# A nanobody against the PqqD chaperone

A phenylalanine on one of the target's helices sits at the heart of this site, with leucines beside it, a strand nearby and charged side chains around the rim. The target is the pyrroloquinoline quinone biosynthesis peptide chaperone PqqD from Myxococcia, possibly a single domain of it.

Target sequence: MGCATVRPRHDRALLEGRSVSDDARRPVLARRARLRWDAARSRHVVVVPEGVLALTEEGAEITALLDGQRSLRAVIDAVAGAHPEAPRELVEADVREFVQRLVERGYVTLEAP

Starting nanobody (VHH): EVQLVESGGGLVQPGGSLRLSCTASGMINIPNIMGWYRQAPGNQRELAATISSDGTINYADSVKGRFTISRDKNTVYLQMNSLKPEDTAVYYCHLQLFVHKGYTEHYWGQGTQVTVSS

This is the structural model for those sequences.
Amino acid sequence: MGCATVRPRHDRALLEGRSVSDDARRPVLARRARLRWDAARSRHVVVVPEGVLALTEEGAEITALLDGQRSLRAVIDAVAGAHPEAPRELVEADVREFVQRLVERGYVTLEAP
Amino acid sequence: EVQLVESGGGLVQPGGSLRLSCTASGMINIPNIMGWYRQAPGNQRELAATISSDGTINYADSVKGRFTISRDKNTVYLQMNSLKPEDTAVYYCHLQLFVHKGYTEHYWGQGTQVTVSS
């Protein structure tokens, strides 16, 4: 039985295309944002006209993969593959949360497949 | 997106007072620090005063007792009393947002000139 309860607005539809579509989209830094190396502070930053995002090493690893050429799933797989010592579920959750924050803040856009 | 709008600078006599204000547009209900940095010609930008969203305040030694920072939500004020010629500088509003463990956001105002001269 899998019938999605239509209780609200197809929350059960998480098994439908919405969840899959999110993973298939290609995250990319917004046009106004640029990834740069800050030599003075030995860290990567994202520069925008109004400010700077100071990245941790983990944040920089993820951000470097946000080039619009790979899906969110591929980004997750790449980060998880680079960290085989970490539980994959935790890596996946961290990457999703990080990318989601950048999208919510307007520094990353999700492009269609 | 987030913008900082500063006001309140100007020319004032030694011993005078000025009040700076800065409002962050797009204010967010997340941990943050707002404050003021200043830069005199030929010098590095230095901290003057900060106030966090939890109310914690910090002052540079050079301004303690003369400057008072206060905050009303997304607007920060710097009351500058007993001004001295060495307080002459461009004052920059600064916002640091603790958005995520993977990064922090830093925003700067365009700066407002404070000149203390007779």

Numbering runs sequentially along each chain, without an antibody scheme. Every structure and outcome here comes from comparing computed models of the complex, and nothing is measured.

The binder's CDR3 reaches the helix carrying target Phe98, then runs along the target strand around Val52 and Ala54. All swaps are in this loop, and each candidate is built from the running best and compared with it.

## 1. p.Tyr103Met

With p.Tyr103Met, the nanobody is expected to be a much stronger binder. The tyrosine lies against target Leu53, Leu55, Phe98 and Leu102. Methionine gives up Leu55, keeps the others and adds Arg101, while binder Val99 gains a backbone hydrogen bond to that arginine. Some contacts elsewhere disappear, but a flexible, nonpolar chain plausibly fits this greasy pocket better than a rigid ring. This candidate becomes the running best.

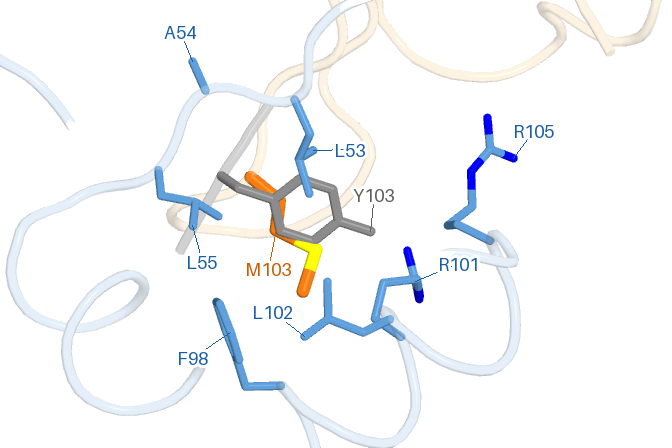
The p.Tyr103Met swap near target Leu53, Phe98 and Leu102, with the old side chain gray, the new one orange and target residues blue. Throughout, dashed lines are the polar contacts of just the one model drawn; only those that persist from model to model count as bonds in the text.

## 2. p.Gly102Val

The p.Gly102Val candidate is far less likely to bind, by the model. Glycine only grazes target Ala54, Leu55, Thr56 and Phe98, and with valine the model cannot place the binder reliably. Branching so close to the backbone may strain the loop here. The swap is dropped.

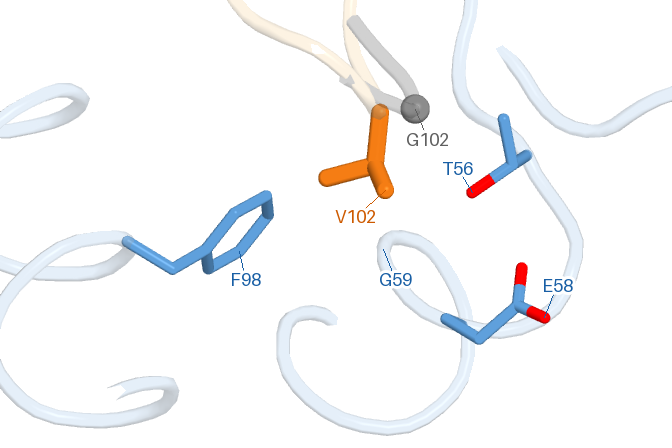
The p.Gly102Val swap beside target Thr56, Glu58 and Phe98.

## 3. p.His100Ser + p.Met103Phe

Together, p.His100Ser + p.Met103Phe give what is expected to be a much weaker binder, with no dependable structure. Serine removes the ring that rests on target Glu97 and Arg101, and phenylalanine puts a ring back in the methionine's pocket. Either could be responsible, and neither is kept.

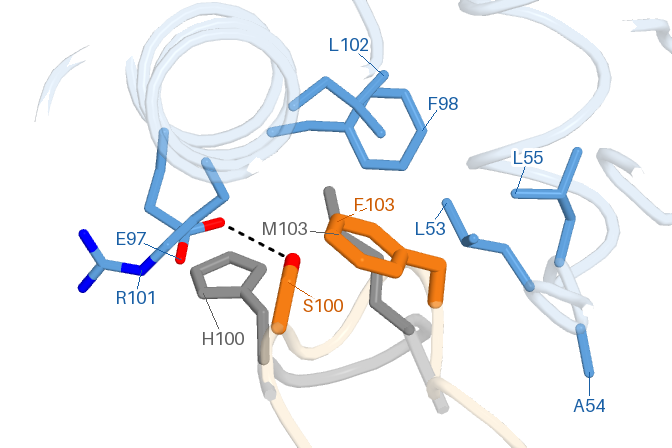
The p.His100Ser + p.Met103Phe swaps among target Leu53, Glu97, Phe98 and Arg101.

## 4. p.Val99Leu + p.Met103Phe

The model rates p.Val99Leu + p.Met103Phe as far less likely to bind. Binder Val99 hydrogen-bonds to target Arg101 through its backbone, and enlarging both it and Met103 leaves the binder's placement uncertain. Phenylalanine is shared with the previous candidate, which makes it a suspect, though it is not tested alone. The running best stands.

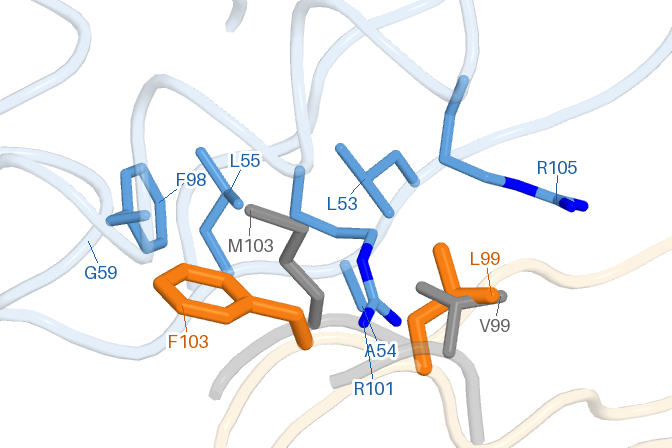
The p.Val99Leu + p.Met103Phe variant laid onto the earlier pose, near target Leu53, Phe98 and Arg101.

## 5. p.Glu105Leu

A much weaker binder is expected from p.Glu105Leu. The glutamate forms a salt bridge with target Arg105 and a hydrogen bond with target Tyr107. Leucine can make neither, which probably explains why no convincing complex emerges. Glutamate stays.

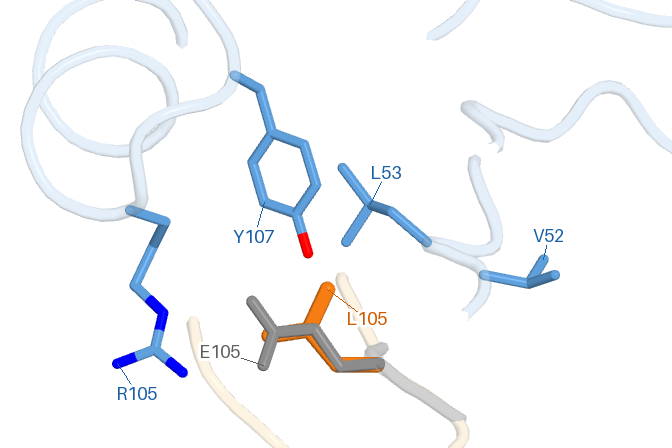
The p.Glu105Leu variant laid onto the earlier pose, beside target Arg105 and Tyr107.

## 6. p.Thr104Leu

After p.Thr104Leu, binding is far less likely, by the model, and the arrangement of the chains is unclear. Threonine pairs backbone to backbone with target Ala54. Leucine could do so in principle, so its bulk or its lack of a hydroxyl may be the trouble. It is discarded.

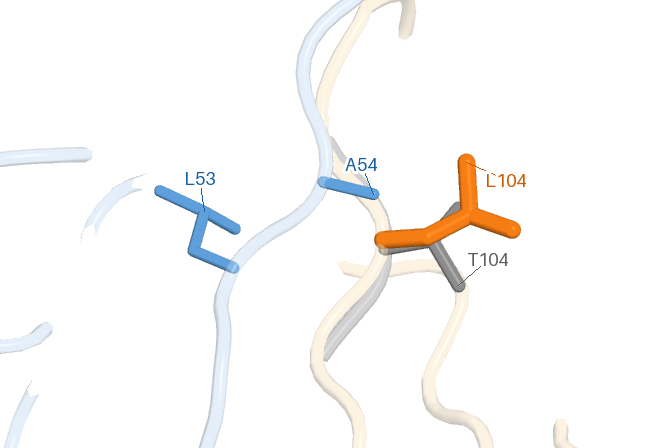
The p.Thr104Leu swap next to target Leu53 and Ala54.

## 7. p.Tyr107Arg

The p.Tyr107Arg candidate is expected to be a stronger binder. The binder's tyrosine simply leans on target Glu50. Arginine keeps that contact and adds a salt bridge to Glu50 and a hydrogen bond to target Tyr107, while binder Glu105 regains contact with target Leu53. Matching the acid with a positive charge is the likely benefit. This is the new running best.

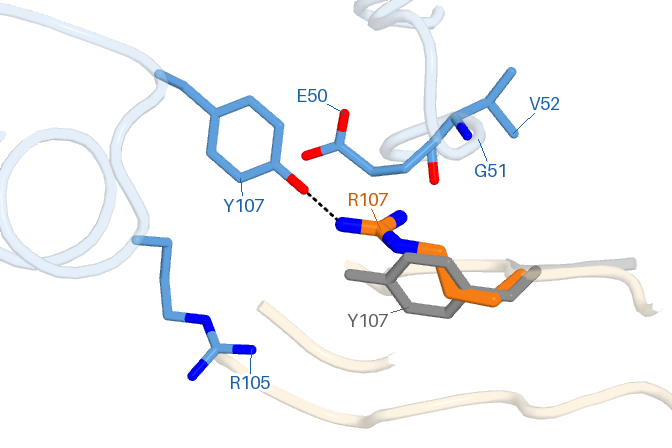
The p.Tyr107Arg swap near target Glu50 and Tyr107.

## 8. p.Val99Ala

Trimming the side chain with p.Val99Ala makes the nanobody less likely to bind, by the model. The backbone hydrogen bond to target Arg101 survives, but alanine touches Arg101 where valine reaches Arg105. A lone methyl group probably fills the space less well. Valine is retained.

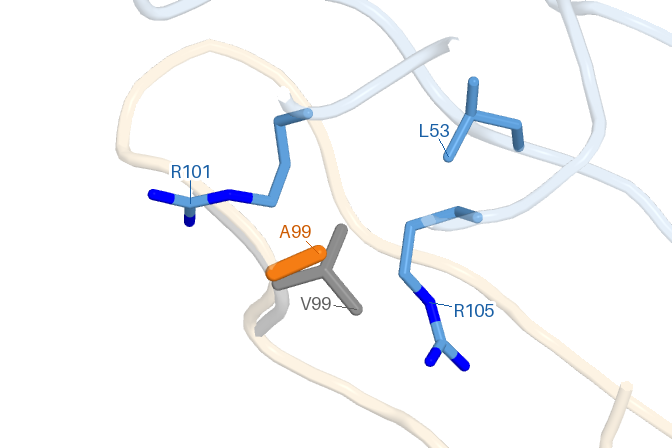
The p.Val99Ala swap near target Arg101 and Arg105.

## 9. p.Val99Thr

With p.Val99Thr, a much weaker binder is expected, and the model finds no trustworthy placement. Threonine has nearly the shape of valine but trades a methyl for a hydroxyl. This suggests that the spot beside target Arg101 and Arg105 favors nonpolar contact, perhaps with the arginines' carbon stems. The swap is set aside.

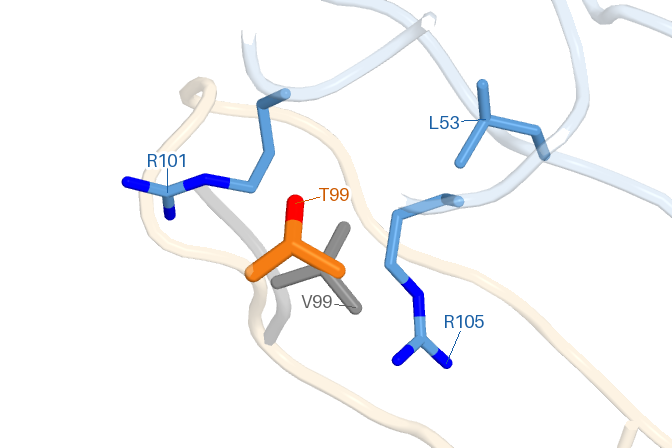
The p.Val99Thr variant laid onto the earlier pose, near target Leu53, Arg101 and Arg105.

## 10. p.Gly102Arg + p.Arg107Tyr

The pair p.Gly102Arg + p.Arg107Tyr leaves the nanobody about as likely to bind as before, by the model. Binder Arg102 keeps the backbone pairing that glycine now has with target Thr56, lies along Gly59 and Phe98, and forms salt bridges with Glu58 and Asp94. Restoring tyrosine forfeits the Glu50 salt bridge and the hydrogen bond to target Tyr107, and binder His100 loses touch with target Glu97. Since this undoes candidate 7, a gain at 102 probably offsets a loss at 107. The running best is unchanged.

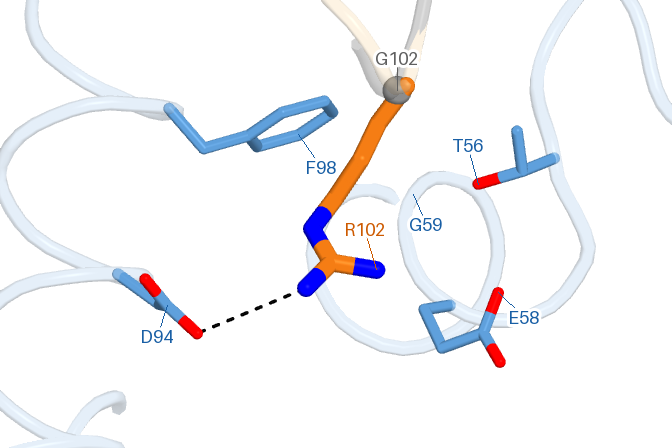
The p.Gly102Arg swap among target Thr56, Glu58, Asp94 and Phe98.

## 11. p.Gly102Val + p.Glu105Val

Combining p.Gly102Val + p.Glu105Val is expected to yield a much weaker binder, and its position on the target is unresolved. Valine again sits at the backbone link to target Thr56, and the acid that engages target Arg105 and Tyr107 is gone. Earlier candidates cast doubt on both changes, and neither goes forward.

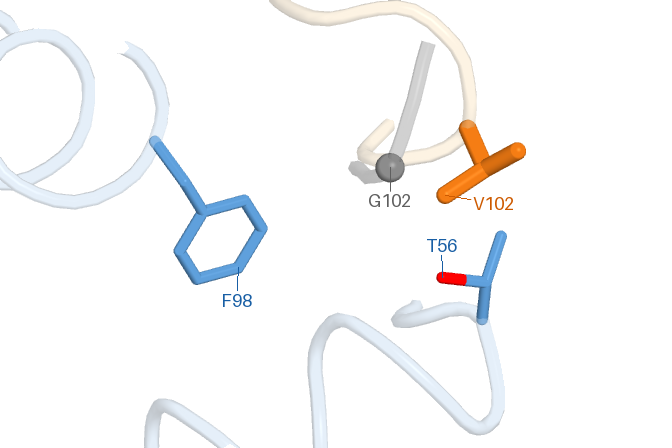
The p.Gly102Val swap, with the variant laid onto the earlier pose, beside target Thr56 and Phe98.

## 12. p.Arg107His

By the model, p.Arg107His is far less likely to bind. Histidine only brushes target Glu50, losing the salt bridge and the hydrogen bond to target Tyr107. Shorter and mostly uncharged, it seems to offer neither arginine's charge nor the reach of arginine or tyrosine. Arginine remains.

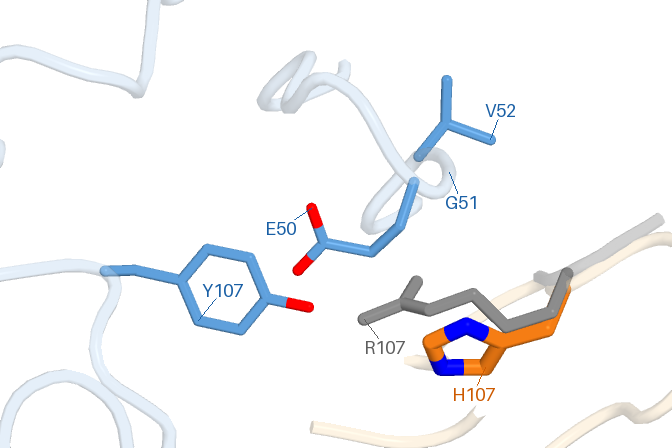
The p.Arg107His swap near target Glu50 and Tyr107.

## 13. p.Thr104Ser

The p.Thr104Ser candidate is expected to be about as strong a binder as the running best. Serine preserves the backbone pairing with target Ala54, and binder Gly102 picks up another hydrogen bond to target Thr56. Threonine's methyl group appears dispensable, but the swap is not adopted here.

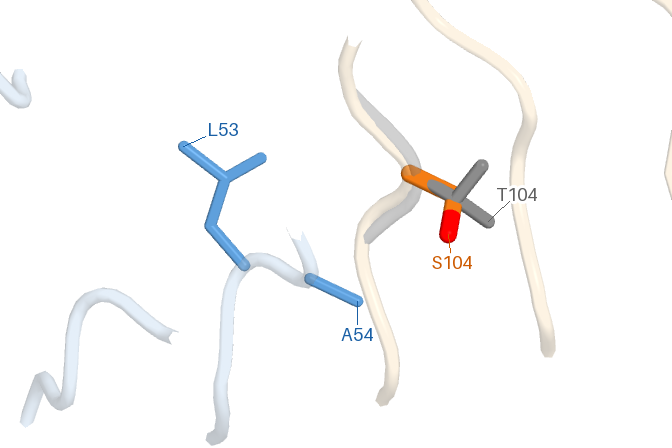
The p.Thr104Ser swap next to target Leu53 and Ala54.

## 14. p.Val99Met

Lengthening the side chain with p.Val99Met is expected to make a weaker binder. Methionine keeps valine's contacts and adds packing against target Leu53 and Arg101, and binder Val2 now meets target Arg105. However, binder His100 loses target Arg101 and binder Glu105 loses target Leu53. The larger chain may gain contacts at its neighbors' expense, and valine stays.

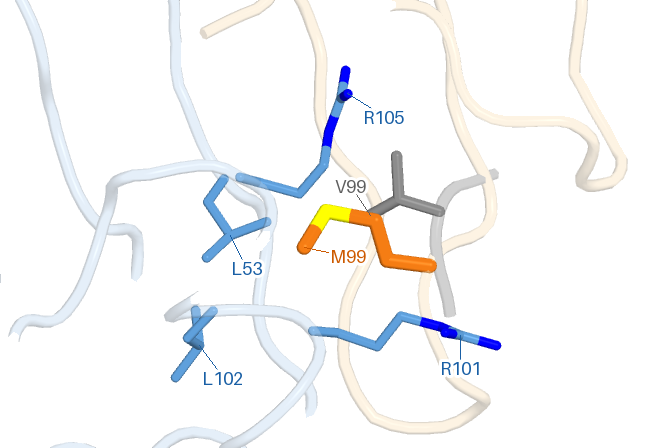
The p.Val99Met swap among target Leu53, Arg101 and Arg105.

## 15. p.Gly102Val + p.His106Val

Binding is far less likely with p.Gly102Val + p.His106Val, by the model. Both valines keep the backbone pairings, to target Thr56 and Val52 respectively, and binder Val102 also touches target Phe98. Binder His100 loses Phe98 but gains a hydrogen bond to target Glu97. These shifts do not explain so large a drop. Val102 is unfavorable alone in candidate 2, so position 106 cannot be judged. Both swaps are dropped.

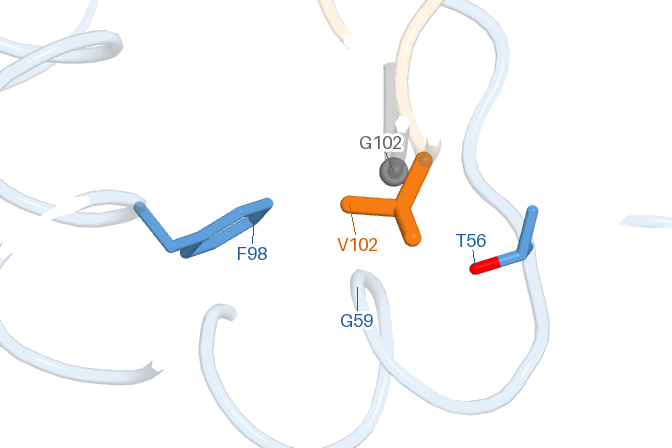
The p.Gly102Val swap near target Thr56, Gly59 and Phe98.

## 16. p.Gly102Met + p.Thr104Ser

A stronger binder is expected from p.Gly102Met + p.Thr104Ser. Methionine retains the backbone pairing with target Thr56, adds another hydrogen bond to it through the backbone, and stretches across Glu58, Gly59, Asp94 and Phe98. Serine still pairs with target Ala54, though binder Glu105 slips off target Leu53. Because serine alone makes little difference, methionine probably supplies the gain by filling space that glycine leaves empty. Both swaps enter the running best.

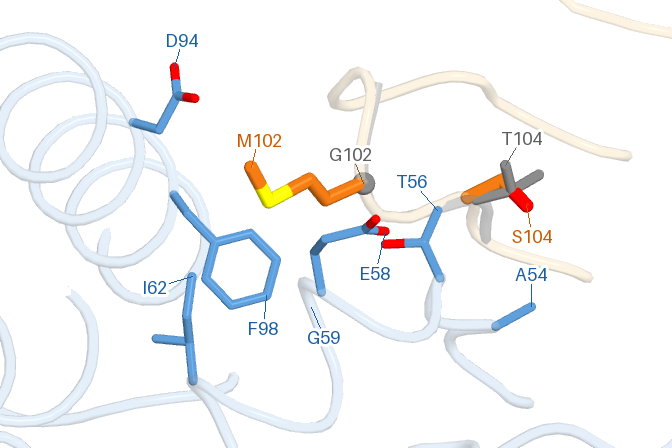
The p.Gly102Met + p.Thr104Ser swaps among target Ala54, Thr56, Glu58, Asp94 and Phe98.

## 17. p.Val99Gly

Removing the side chain with p.Val99Gly is expected to leave a much weaker binder. The backbone hydrogen bond to target Arg101 persists, and binder Glu105 returns to target Leu53, so the contacts do not account for the result. Glycine may loosen the loop or leave a gap. It is not kept.

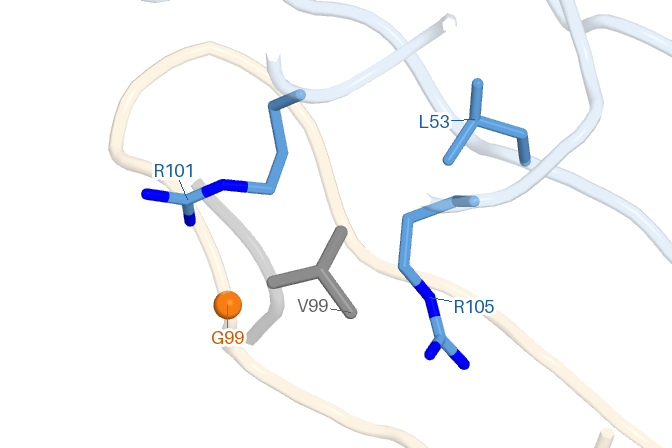
The p.Val99Gly swap near target Leu53, Arg101 and Arg105.

## 18. p.Val99Asn + p.Met102Gln

The model finds p.Val99Asn + p.Met102Gln far less likely to bind and settles on no reliable complex. Polar amides replace nonpolar side chains, at 99 beside target Arg101 and at 102 against target Phe98. Asparagine echoes the threonine result, but the two effects cannot be separated. The running best holds.

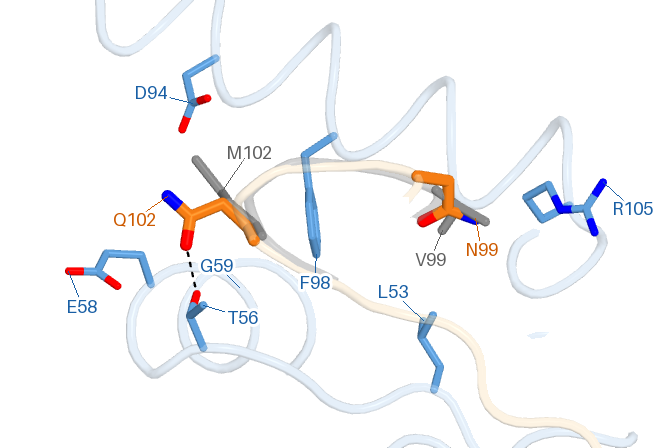
The p.Val99Asn + p.Met102Gln swaps near target Thr56, Asp94, Phe98 and Arg105.

## What the target wants

The best design overall is candidate 16, carrying p.Gly102Met + p.Tyr103Met + p.Thr104Ser + p.Tyr107Arg. Its interface is modelled with confidence, and it is expected to be a much stronger binder than the starting nanobody.

Final sequence: EVQLVESGGGLVQPGGSLRLSCTASGMINIPNIMGWYRQAPGNQRELAATISSDGTINYADSVKGRFTISRDKNTVYLQMNSLKPEDTAVYYCHLQLFVHKMMSEHRWGQGTQVTVSS

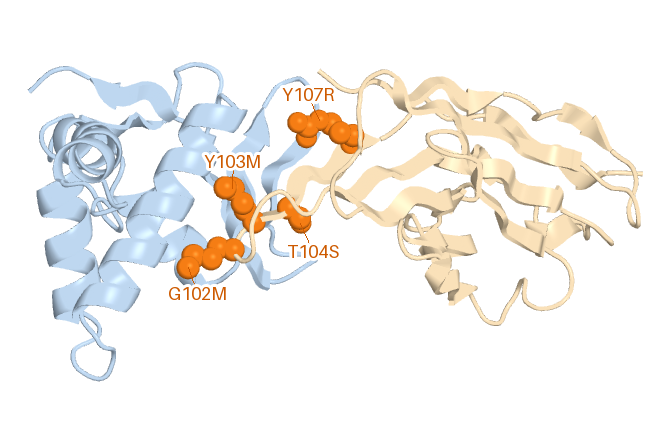
The final complex, with the target pale blue, the binder pale orange and the side chains that differ from the start as orange spheres.

The predictions favor a CDR3 whose backbone pairs with target Thr56, Ala54 and Val52 through binder positions 102, 104 and 106. At 103 they favor methionine in the pocket of target Leu53, Phe98 and Leu102. At 102 they favor a long chain unbranched near the backbone, methionine or possibly arginine. Position 99 does best with compact, nonpolar valine, and 104 accepts serine or threonine.

Around the rim, the favored design matches charges: binder Glu105 with target Arg105, and binder Arg107 with target Glu50. Binder Lys101 also bridges to target Asp94, and binder His100 rests on the Phe98 helix, though neither is tested on its own.

The predictions argue against valine at 102, leucine at 104, histidine at 107, losing the acid at 105, and smaller, larger or polar residues at 99. Phenylalanine at 103 is doubtful, but appears only alongside other swaps.